# A helical minibinder at the surface of a MIP18 family-like protein

A glutamate stood out at the binding site of this MIP18 family-like domain-containing protein from the Terrabacteria group. It projected from a loop, a negative charge among largely nonpolar neighbours. All structures and binding changes described here were computed, and none was measured in the laboratory.

Target sequence: MSEETQSPAAAPENAELPTKEQILEALKVVKDPEIPINVVDLGLIYNVDVKPNGIVDIDMTLTAIGCPVQDMIKADAELAVMRVPGVKGVNVDFVWSPPWTPAKMSEEGKKQMRMFGFNV

Starting sequence of the 91-residue minibinder: SRRTLREAKRFLEALQRMLEDVNVRRGLRLIRRVERFLRRIRGRKGMNLLYRRARRDARRARRTGDREDVSRALRKMTVFLLIVIDKIEQQ

Structure prediction before any mutation:
């Protein structure tokens, strides 16, 4: 009857782990509350750790402490990363050491800062 | 200059400490001290939109006396000082 019984592909649940680059790209929807530039181009993402089980741990900072919307920014980052294929969970931790400096910006971040009139 | 850098770093520390538990009255005094410092160094190139935003937020904080407005002004000044410190350190 059937010459070759093919099991349903298991690829969706066994999809490849996300890359750090995919995680960073997803995070670009999140902007710093003080500087309207995304957290990746500002250099606010200090660490991305993609675990073998699909859990992603992220260390990020902000340009200033004491932000009243810190929990909202954390939630936005977690939701953005959860949408990346292969991600099973996300933990965003805020870290304040080392303090952020403008030297951490990408070239695109510096370009946008210069468009705002900063000589960086 | 080394003197300007030390002064900027002292203001940064004071801003960060205030942001941990904002006091409106003391916060407004700190805002004014930082504004005077920034005005002294404003003649340096690159002091522009973020400086103007910090002044706008400072004016609002003085007008309203609201804790969140004070906090926002302090946060904007913190960002501006980080940029100032970075530029001085590149010289």

That glutamate, Glu34, formed salt bridges with Arg75 and Lys76 on the binder's fourth helix. Further along the helix, Val79, Leu82, Ile83 and Asp86 lay against the target. Elsewhere, binder Leu19 met target Ile65, while binder residues 48 to 50 faced target Phe116 and Phe118. Each candidate was made from the working design, the best up to that point, and compared with it.

## The Glu34 loop and its flanks

Predicted binding of the target improved after Gly46Met. The glycine, in the binder loop between helices 2 and 3, had only grazed target Asn119, and the methionine found no lasting partner, so the contacts did not explain the gain. Replacing a flexible glycine may have steadied the loop. The swap was carried forward.

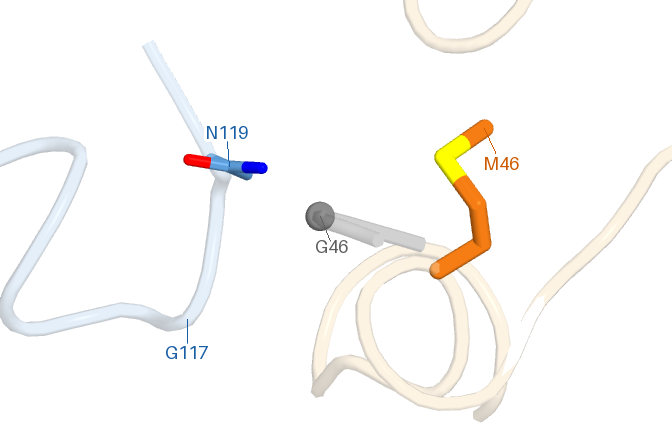
Gly46Met near target Gly117 and Asn119, with the old residue in gray, the new one in orange and the target's residues in blue. Only one of the repeated predictions is pictured each time, with dashes for its possible hydrogen bonds; the discussion ignores those that don't recur across predictions.

In the Arg75Glu candidate, the modelled interaction was greatly weakened. From helix 4, the arginine had paired with target Glu34 and rested against Ala64, Cys67 and Pro68. With glutamate there, the binder could not be placed reliably. Attraction had plausibly turned into repulsion, and Arg75 was retained.

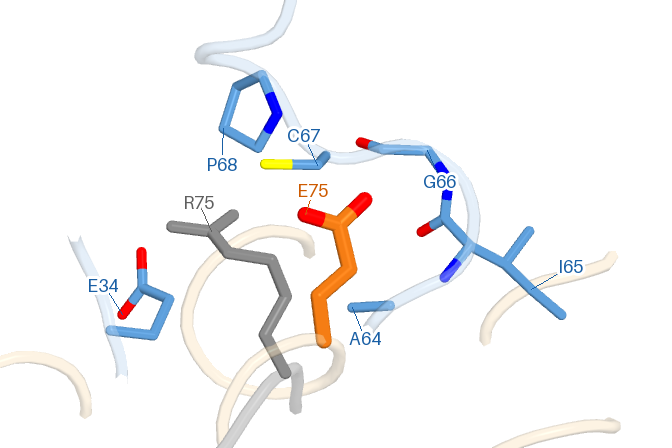
Arg75Glu with target Glu34 and the loop from Ala64 to Pro68.

The Leu49Tyr candidate was predicted to bind on par with the working design. The leucine, on helix 3, had brushed target Phe116 and Gly117, whereas the tyrosine settled against Phe116. The fuller aromatic contact brought no evident advantage, and leucine stayed.

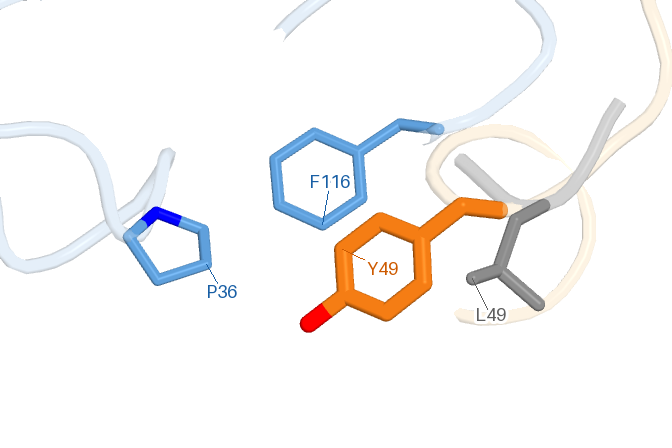
Leu49Tyr beside target Pro36 and Phe116.

For this binder, Arg75Ala severely hindered predicted binding and was set aside. Again no dependable arrangement of the complex emerged. Alanine carries no charge, so repulsion alone could not account for both results at this position. The likelier common cause was the loss of arginine, whose charged tip paired with target Glu34 while its long side chain lay along the neighbouring loop.

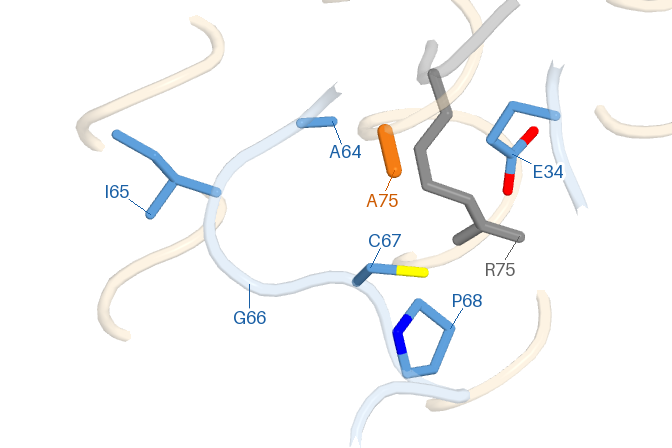
Arg75Ala with target Glu34, Ala64, Cys67 and Pro68.

With Leu19Arg, Leu49Ile and Leu50Asn together, the binder's computed hold was far weaker, and its position became uncertain. Leu19 on helix 1 had covered target Ile65, Leu50 on helix 3 had leaned on target Phe118, and Leu49 had made only glancing contact. Polar side chains probably suited those nonpolar partners poorly, although no single swap could be blamed. None was kept.

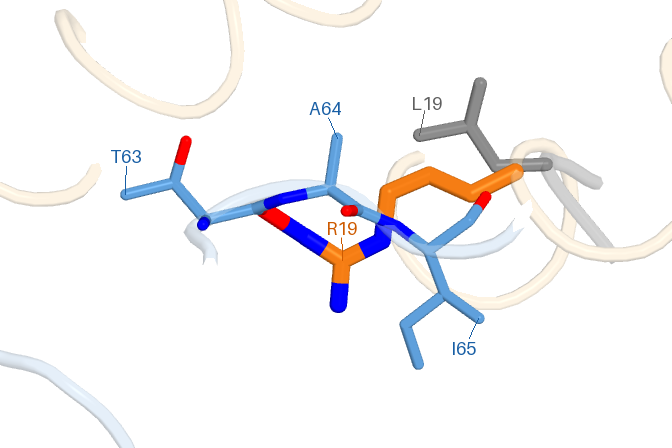
Leu19Arg near target Thr63, Ala64 and Ile65.

## Helix 4 and the target's C-terminal surface

With Arg53Gln, Asp86Phe and Lys87Glu, the predicted affinity rose sharply. On helix 4, Asp86 had rested on target Pro102, and phenylalanine extended that contact to Ala103 and Val120, a nonpolar patch apparently better suited to a ring than to a carboxylate. Lys87 had scarcely reached target Asn119, whereas glutamate hydrogen-bonded to its backbone and lay against both it and Phe118.

On helix 3, Gln53 skimmed target Glu34, where the arginine had lacked a steady contact. Binder Phe80 also engaged target Phe118, binder Glu68 met target Pro68, and binder Lys76 bonded to the Glu34 backbone. The credit could not be divided among the three swaps, and all entered the working design.

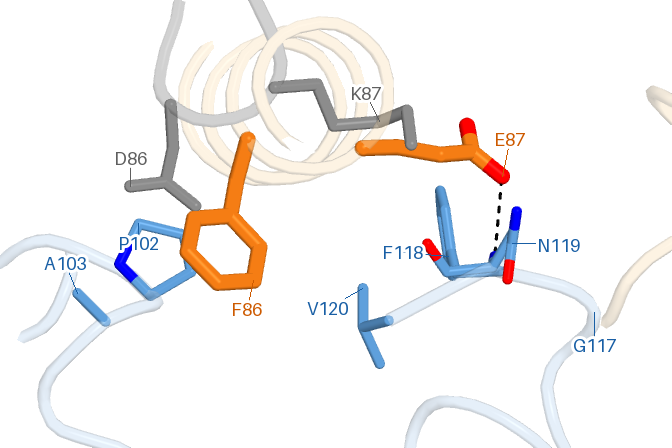
Lys87Glu and Asp86Phe with target Pro102, Ala103, Phe118, Asn119 and Val120.

Modelled binding after Leu50Tyr remained comparable. The leucine had touched target Phe116 and Phe118; the tyrosine kept Phe118 and hydrogen-bonded to the backbone of target Glu34. Meanwhile, binder Lys76 lost its salt bridge and backbone bond to that glutamate. One polar interaction seemed to have been traded for others, and the swap was not adopted.

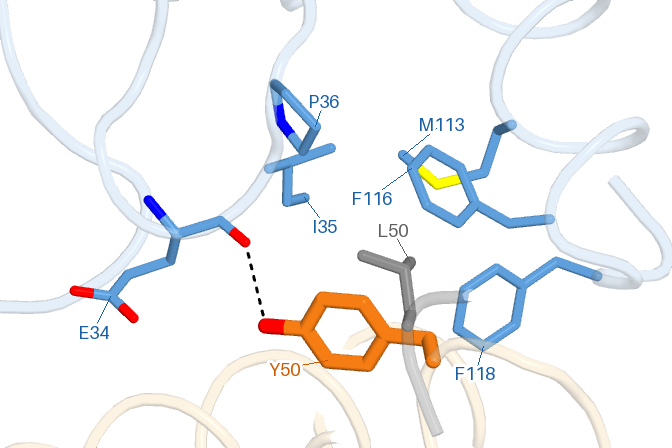
Leu50Tyr among target Glu34, Ile35, Phe116 and Phe118.

In the candidate combining Leu19Pro and Glu87Leu, the predicted interaction was drastically weakened, leaving no trustworthy model of the complex. Proline may have distorted helix 1 where it met target Ile65, and a leucine side chain could not reproduce the hydrogen bond from binder Glu87 to target Asn119. Either swap could have been responsible, and both were dropped.

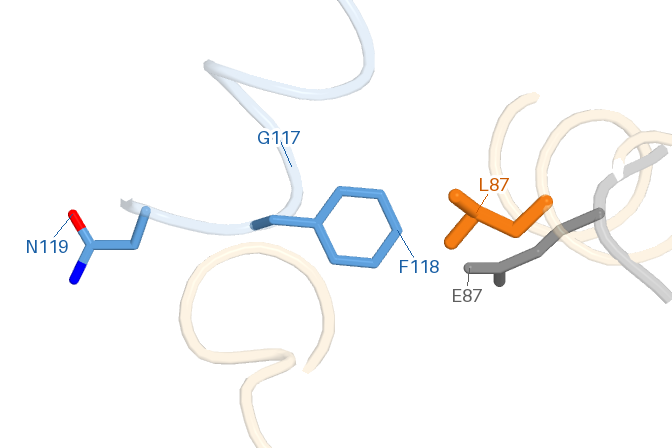
Glu87Leu beside target Gly117, Phe118 and Asn119.

The candidate carrying Glu20Leu and Ile83Leu was predicted to bind more weakly than the working design. On helix 1, Leu20 made fuller contact with target Ile65 than glutamate had. On helix 4, Leu83 kept the isoleucine's target partners, Met113 and Phe118, and added Pro102. Binder Glu68, however, left target Pro68. The local contacts offered no clear reason for the decline, and neither swap was retained.

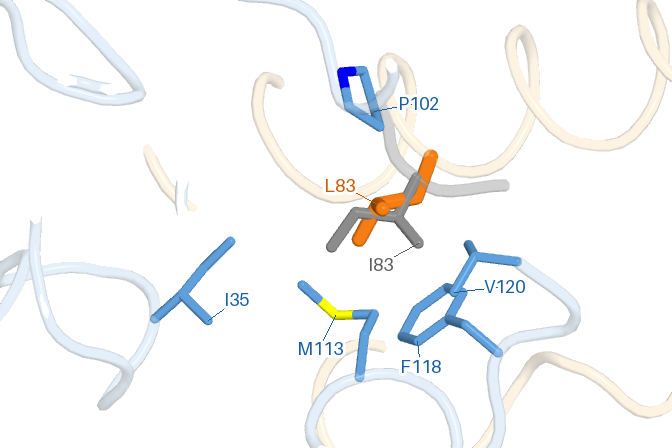
Ile83Leu among target Ile35, Pro102, Met113 and Phe118.

Leu82Pro strongly hindered computed binding and was discarded. The leucine had sat against target Trp100 and Pro102, while proline kept only a faint touch on Pro102. Earlier in helix 4, Arg75 lost its close packing with target Glu34 and Ala64, and binder Glu68 parted from target Pro68. Since proline lacks the backbone hydrogen that a helix uses for bonding, a distortion may have spread along the binding face.

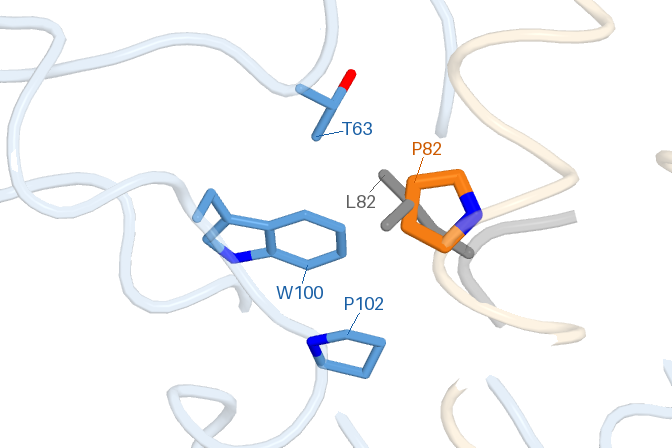
Leu82Pro with target Thr63, Trp100 and Pro102.

In the candidate with Gln53Asn and Val79Glu, the binder's expected hold was much weaker. Asn53 gave up a marginal contact with target Glu34. Binder Val79 had nestled against target Glu34, Ile35 and Thr63; glutamate there hydrogen-bonded to Thr63, but left Ile35 and brought negative charge close to target Asp32 and Glu34. Binder Asp57 also came near Glu34, and binder Leu19 lost target Ile65. Repulsion was a reasonable explanation, although the swaps were not separated. Both were rejected.

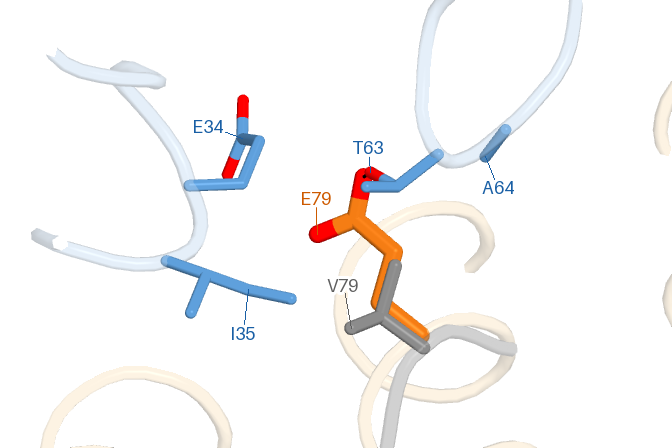
Val79Glu with target Glu34, Ile35, Thr63 and Ala64.

With Leu49Pro and Phe86Tyr, the predicted affinity stayed about where it was, and the pair was not taken up. Tyrosine covered target Pro102, Ala103 and Val120 as phenylalanine had, suggesting that either ring could serve. Binder Pro49 rested on target Phe116, which the leucine had only skimmed. It lay at the start of helix 3, where proline is generally easier to accommodate than in mid-helix.

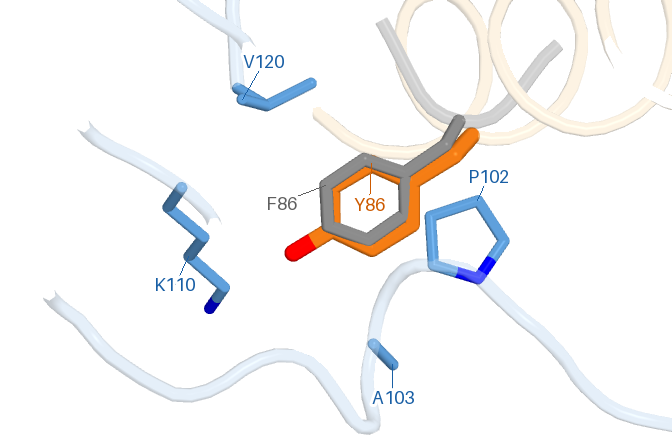
Phe86Tyr near target Pro102, Ala103, Lys110 and Val120.

After Arg72Ala and Leu82Met, both on helix 4, computed binding improved. Alanine gave up the arginine's slight contact with target Glu34, and methionine lay against target Trp100 and Pro102 just as leucine had. Its more flexible chain may have fitted those rings better, but the contacts did not reveal which swap mattered. Both joined the working design.

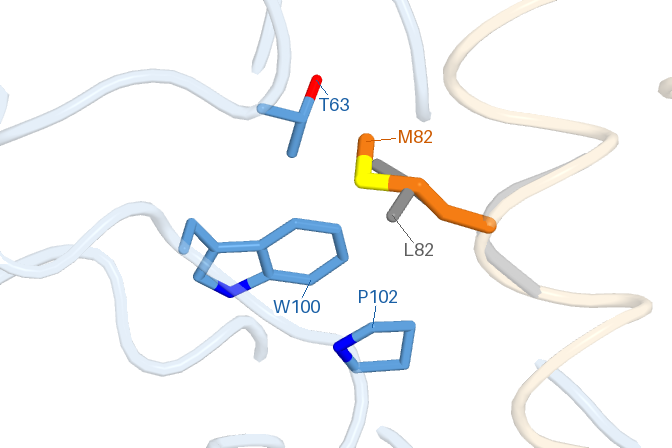
Leu82Met with target Thr63, Trp100 and Pro102.

## The rim and the surroundings of target Phe118

In the Met47Arg candidate, the predicted interaction was preserved. Neither side chain at this loop position made lasting contact with the target. The neighbouring binder residues Asn48 and Leu49 gained hydrogen bonds to the backbone of target Phe116, without a clear net benefit, and Met47 remained.

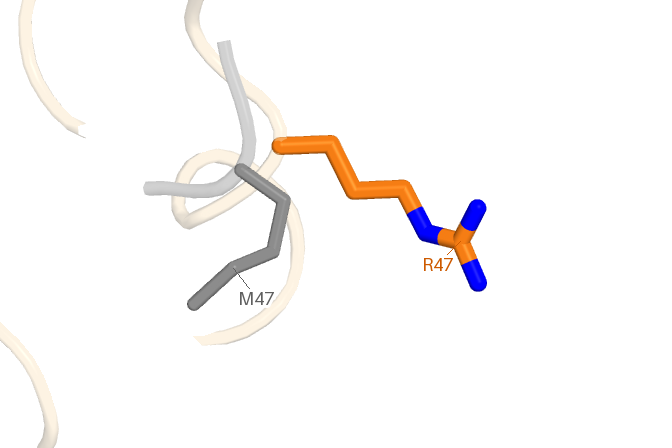
Met47Arg, with no target residue close enough to be drawn.

The Gln16Leu candidate was modelled as binding about as well as the working design. The glutamine on helix 1 had just reached target Ile65, and the leucine had no steady partner. The position appeared too peripheral for a nonpolar side chain to help, and the swap was left behind.

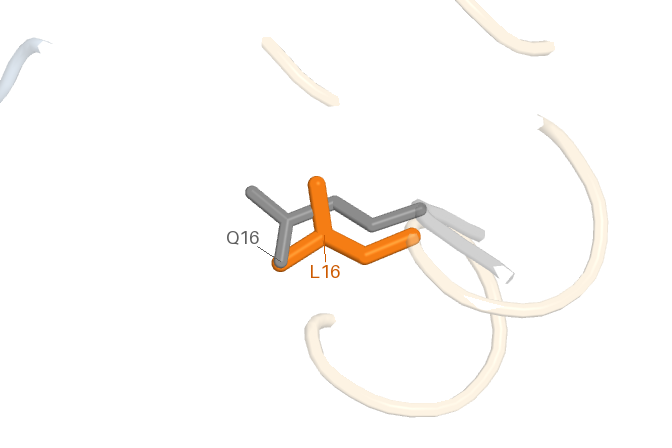
Gln16Leu, with no target residue within drawing distance.

Lys45Tyr helped predicted binding and was carried forward. At the end of helix 2, lysine had made no sustained contact, whereas tyrosine lay against target Phe118. Binder Asn48 now touched target Gly117 and bonded to its backbone, and the backbones of binder Leu49 and target Phe116 formed a hydrogen bond. The meeting of aromatic rings probably helped seat the adjacent binder loop.

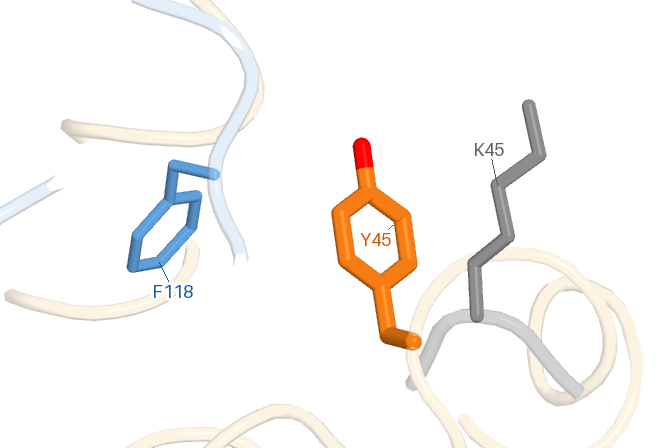
Lys45Tyr beside target Phe118.

With Glu20Ile, Asn48Met and Glu87Gln, the binder's modelled hold was far weaker. Ile20 grazed target Ile65 as glutamate had, and binder Gln87 kept the bond to target Asn119 while losing Val120. The larger change was in the binder loop. Asn48 had bonded to the backbones of target Phe116 and Gly117, which methionine's side chain could not do. Met48 lost steady contact, and binder Tyr45 and Leu49 came away from their partners too. This pointed to position 48 without isolating it. None of the swaps was kept.

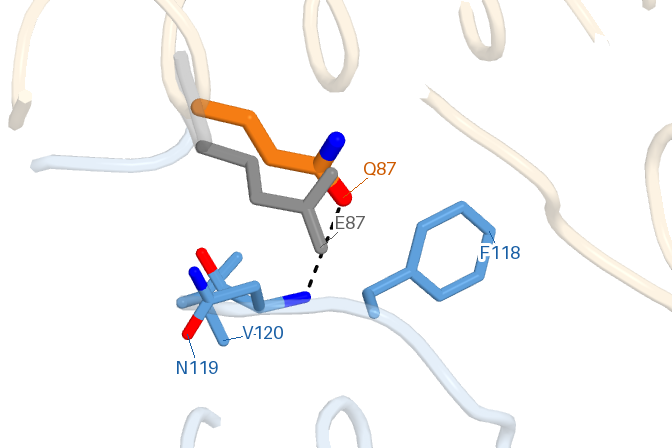
Glu87Gln with target Phe118, Asn119 and Val120.

With Phe80Ala, the expected affinity fell steeply. The phenylalanine on helix 4 had pressed against target Phe118, which alanine did not reach. Binder Tyr45 also lost Phe118, binder Asn48 lost its bond to target Gly117, and binder Glu87 left target Val120. The ring seemed to support a whole cluster of contacts, and it stayed in the working design.

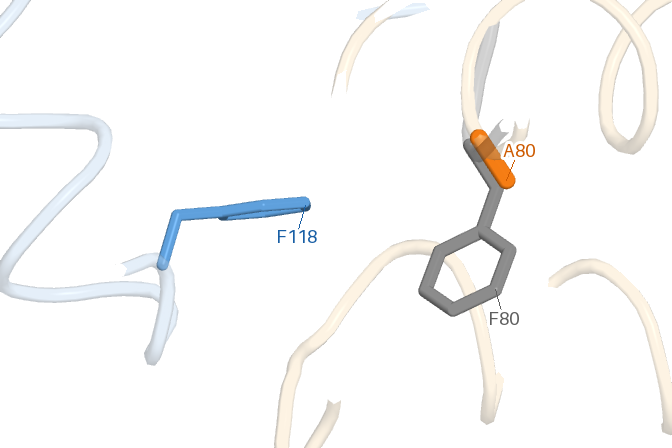
Phe80Ala beside target Phe118.

Predicted binding after Tyr45Glu deteriorated. Glutamate made no stable contact where tyrosine had met target Phe118, and binder Asn48 and Glu87 withdrew from target Gly117 and Val120, respectively. Neither lysine nor glutamate had engaged the target from this position, which suggested that the ring mattered more than either charge. Tyrosine was retained.

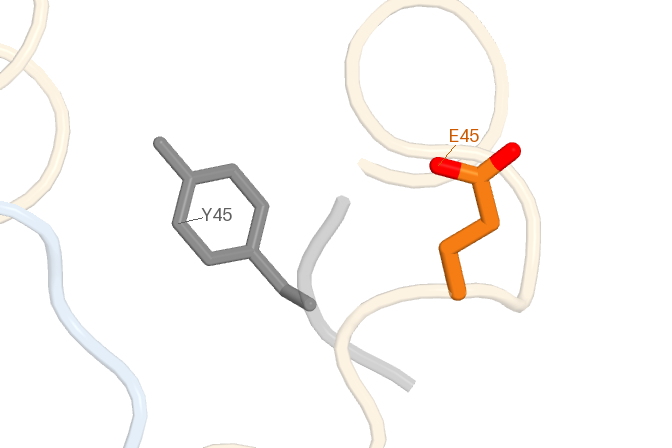
Tyr45Glu, with the old binder laid onto the new pose and no target residue close enough to be drawn.

## The interface as a whole

The best design of the series carried Lys45Tyr, Gly46Met, Arg53Gln, Arg72Ala, Leu82Met, Asp86Phe and Lys87Glu. It was predicted to bind far better than the starting design, and its interface was modelled with confidence.

Final sequence: SRRTLREAKRFLEALQRMLEDVNVRRGLRLIRRVERFLRRIRGRYMMNLLYRQARRDARRARRTGDREDVSAALRKMTVFLMIVIFEIEQQ

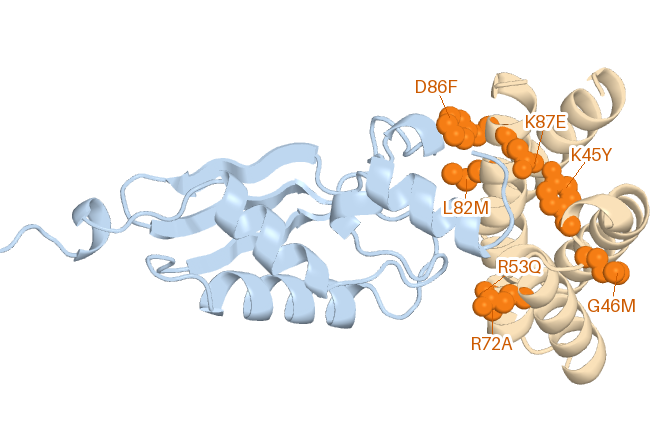
The whole final complex, with the target in pale blue, the binder in pale orange and the side chains that differ from the start as orange spheres.

The predictions favored a binder whose fourth helix carried most of the interface. Arg75 and Lys76 supplied positive charge opposite target Glu34, with nonpolar Val79 and Ile83 further along. The preferred combinations put methionine at 82 against target Trp100 and Pro102, an aromatic ring at 86 over target Pro102, Ala103 and Val120, and a hydrogen-bonding side chain at 87 for the backbone of target Asn119.

Around target Phe118, they favored the binder's aromatic Tyr45 and Phe80, with Leu50 alongside and Asn48 bonding to the nearby target backbone. Methionine was preferred to glycine at binder position 46, and nonpolar Leu19 covered target Ile65. Binder positions 16, 47 and 49 appeared more tolerant. The changes to avoid were removing Arg75, giving up the rings at 45 or 80, and placing proline within helix 4. On the less certain evidence of combined swaps, the predictions also disfavored an acid at 79, a charge or proline at 19, and the loss of Asn48.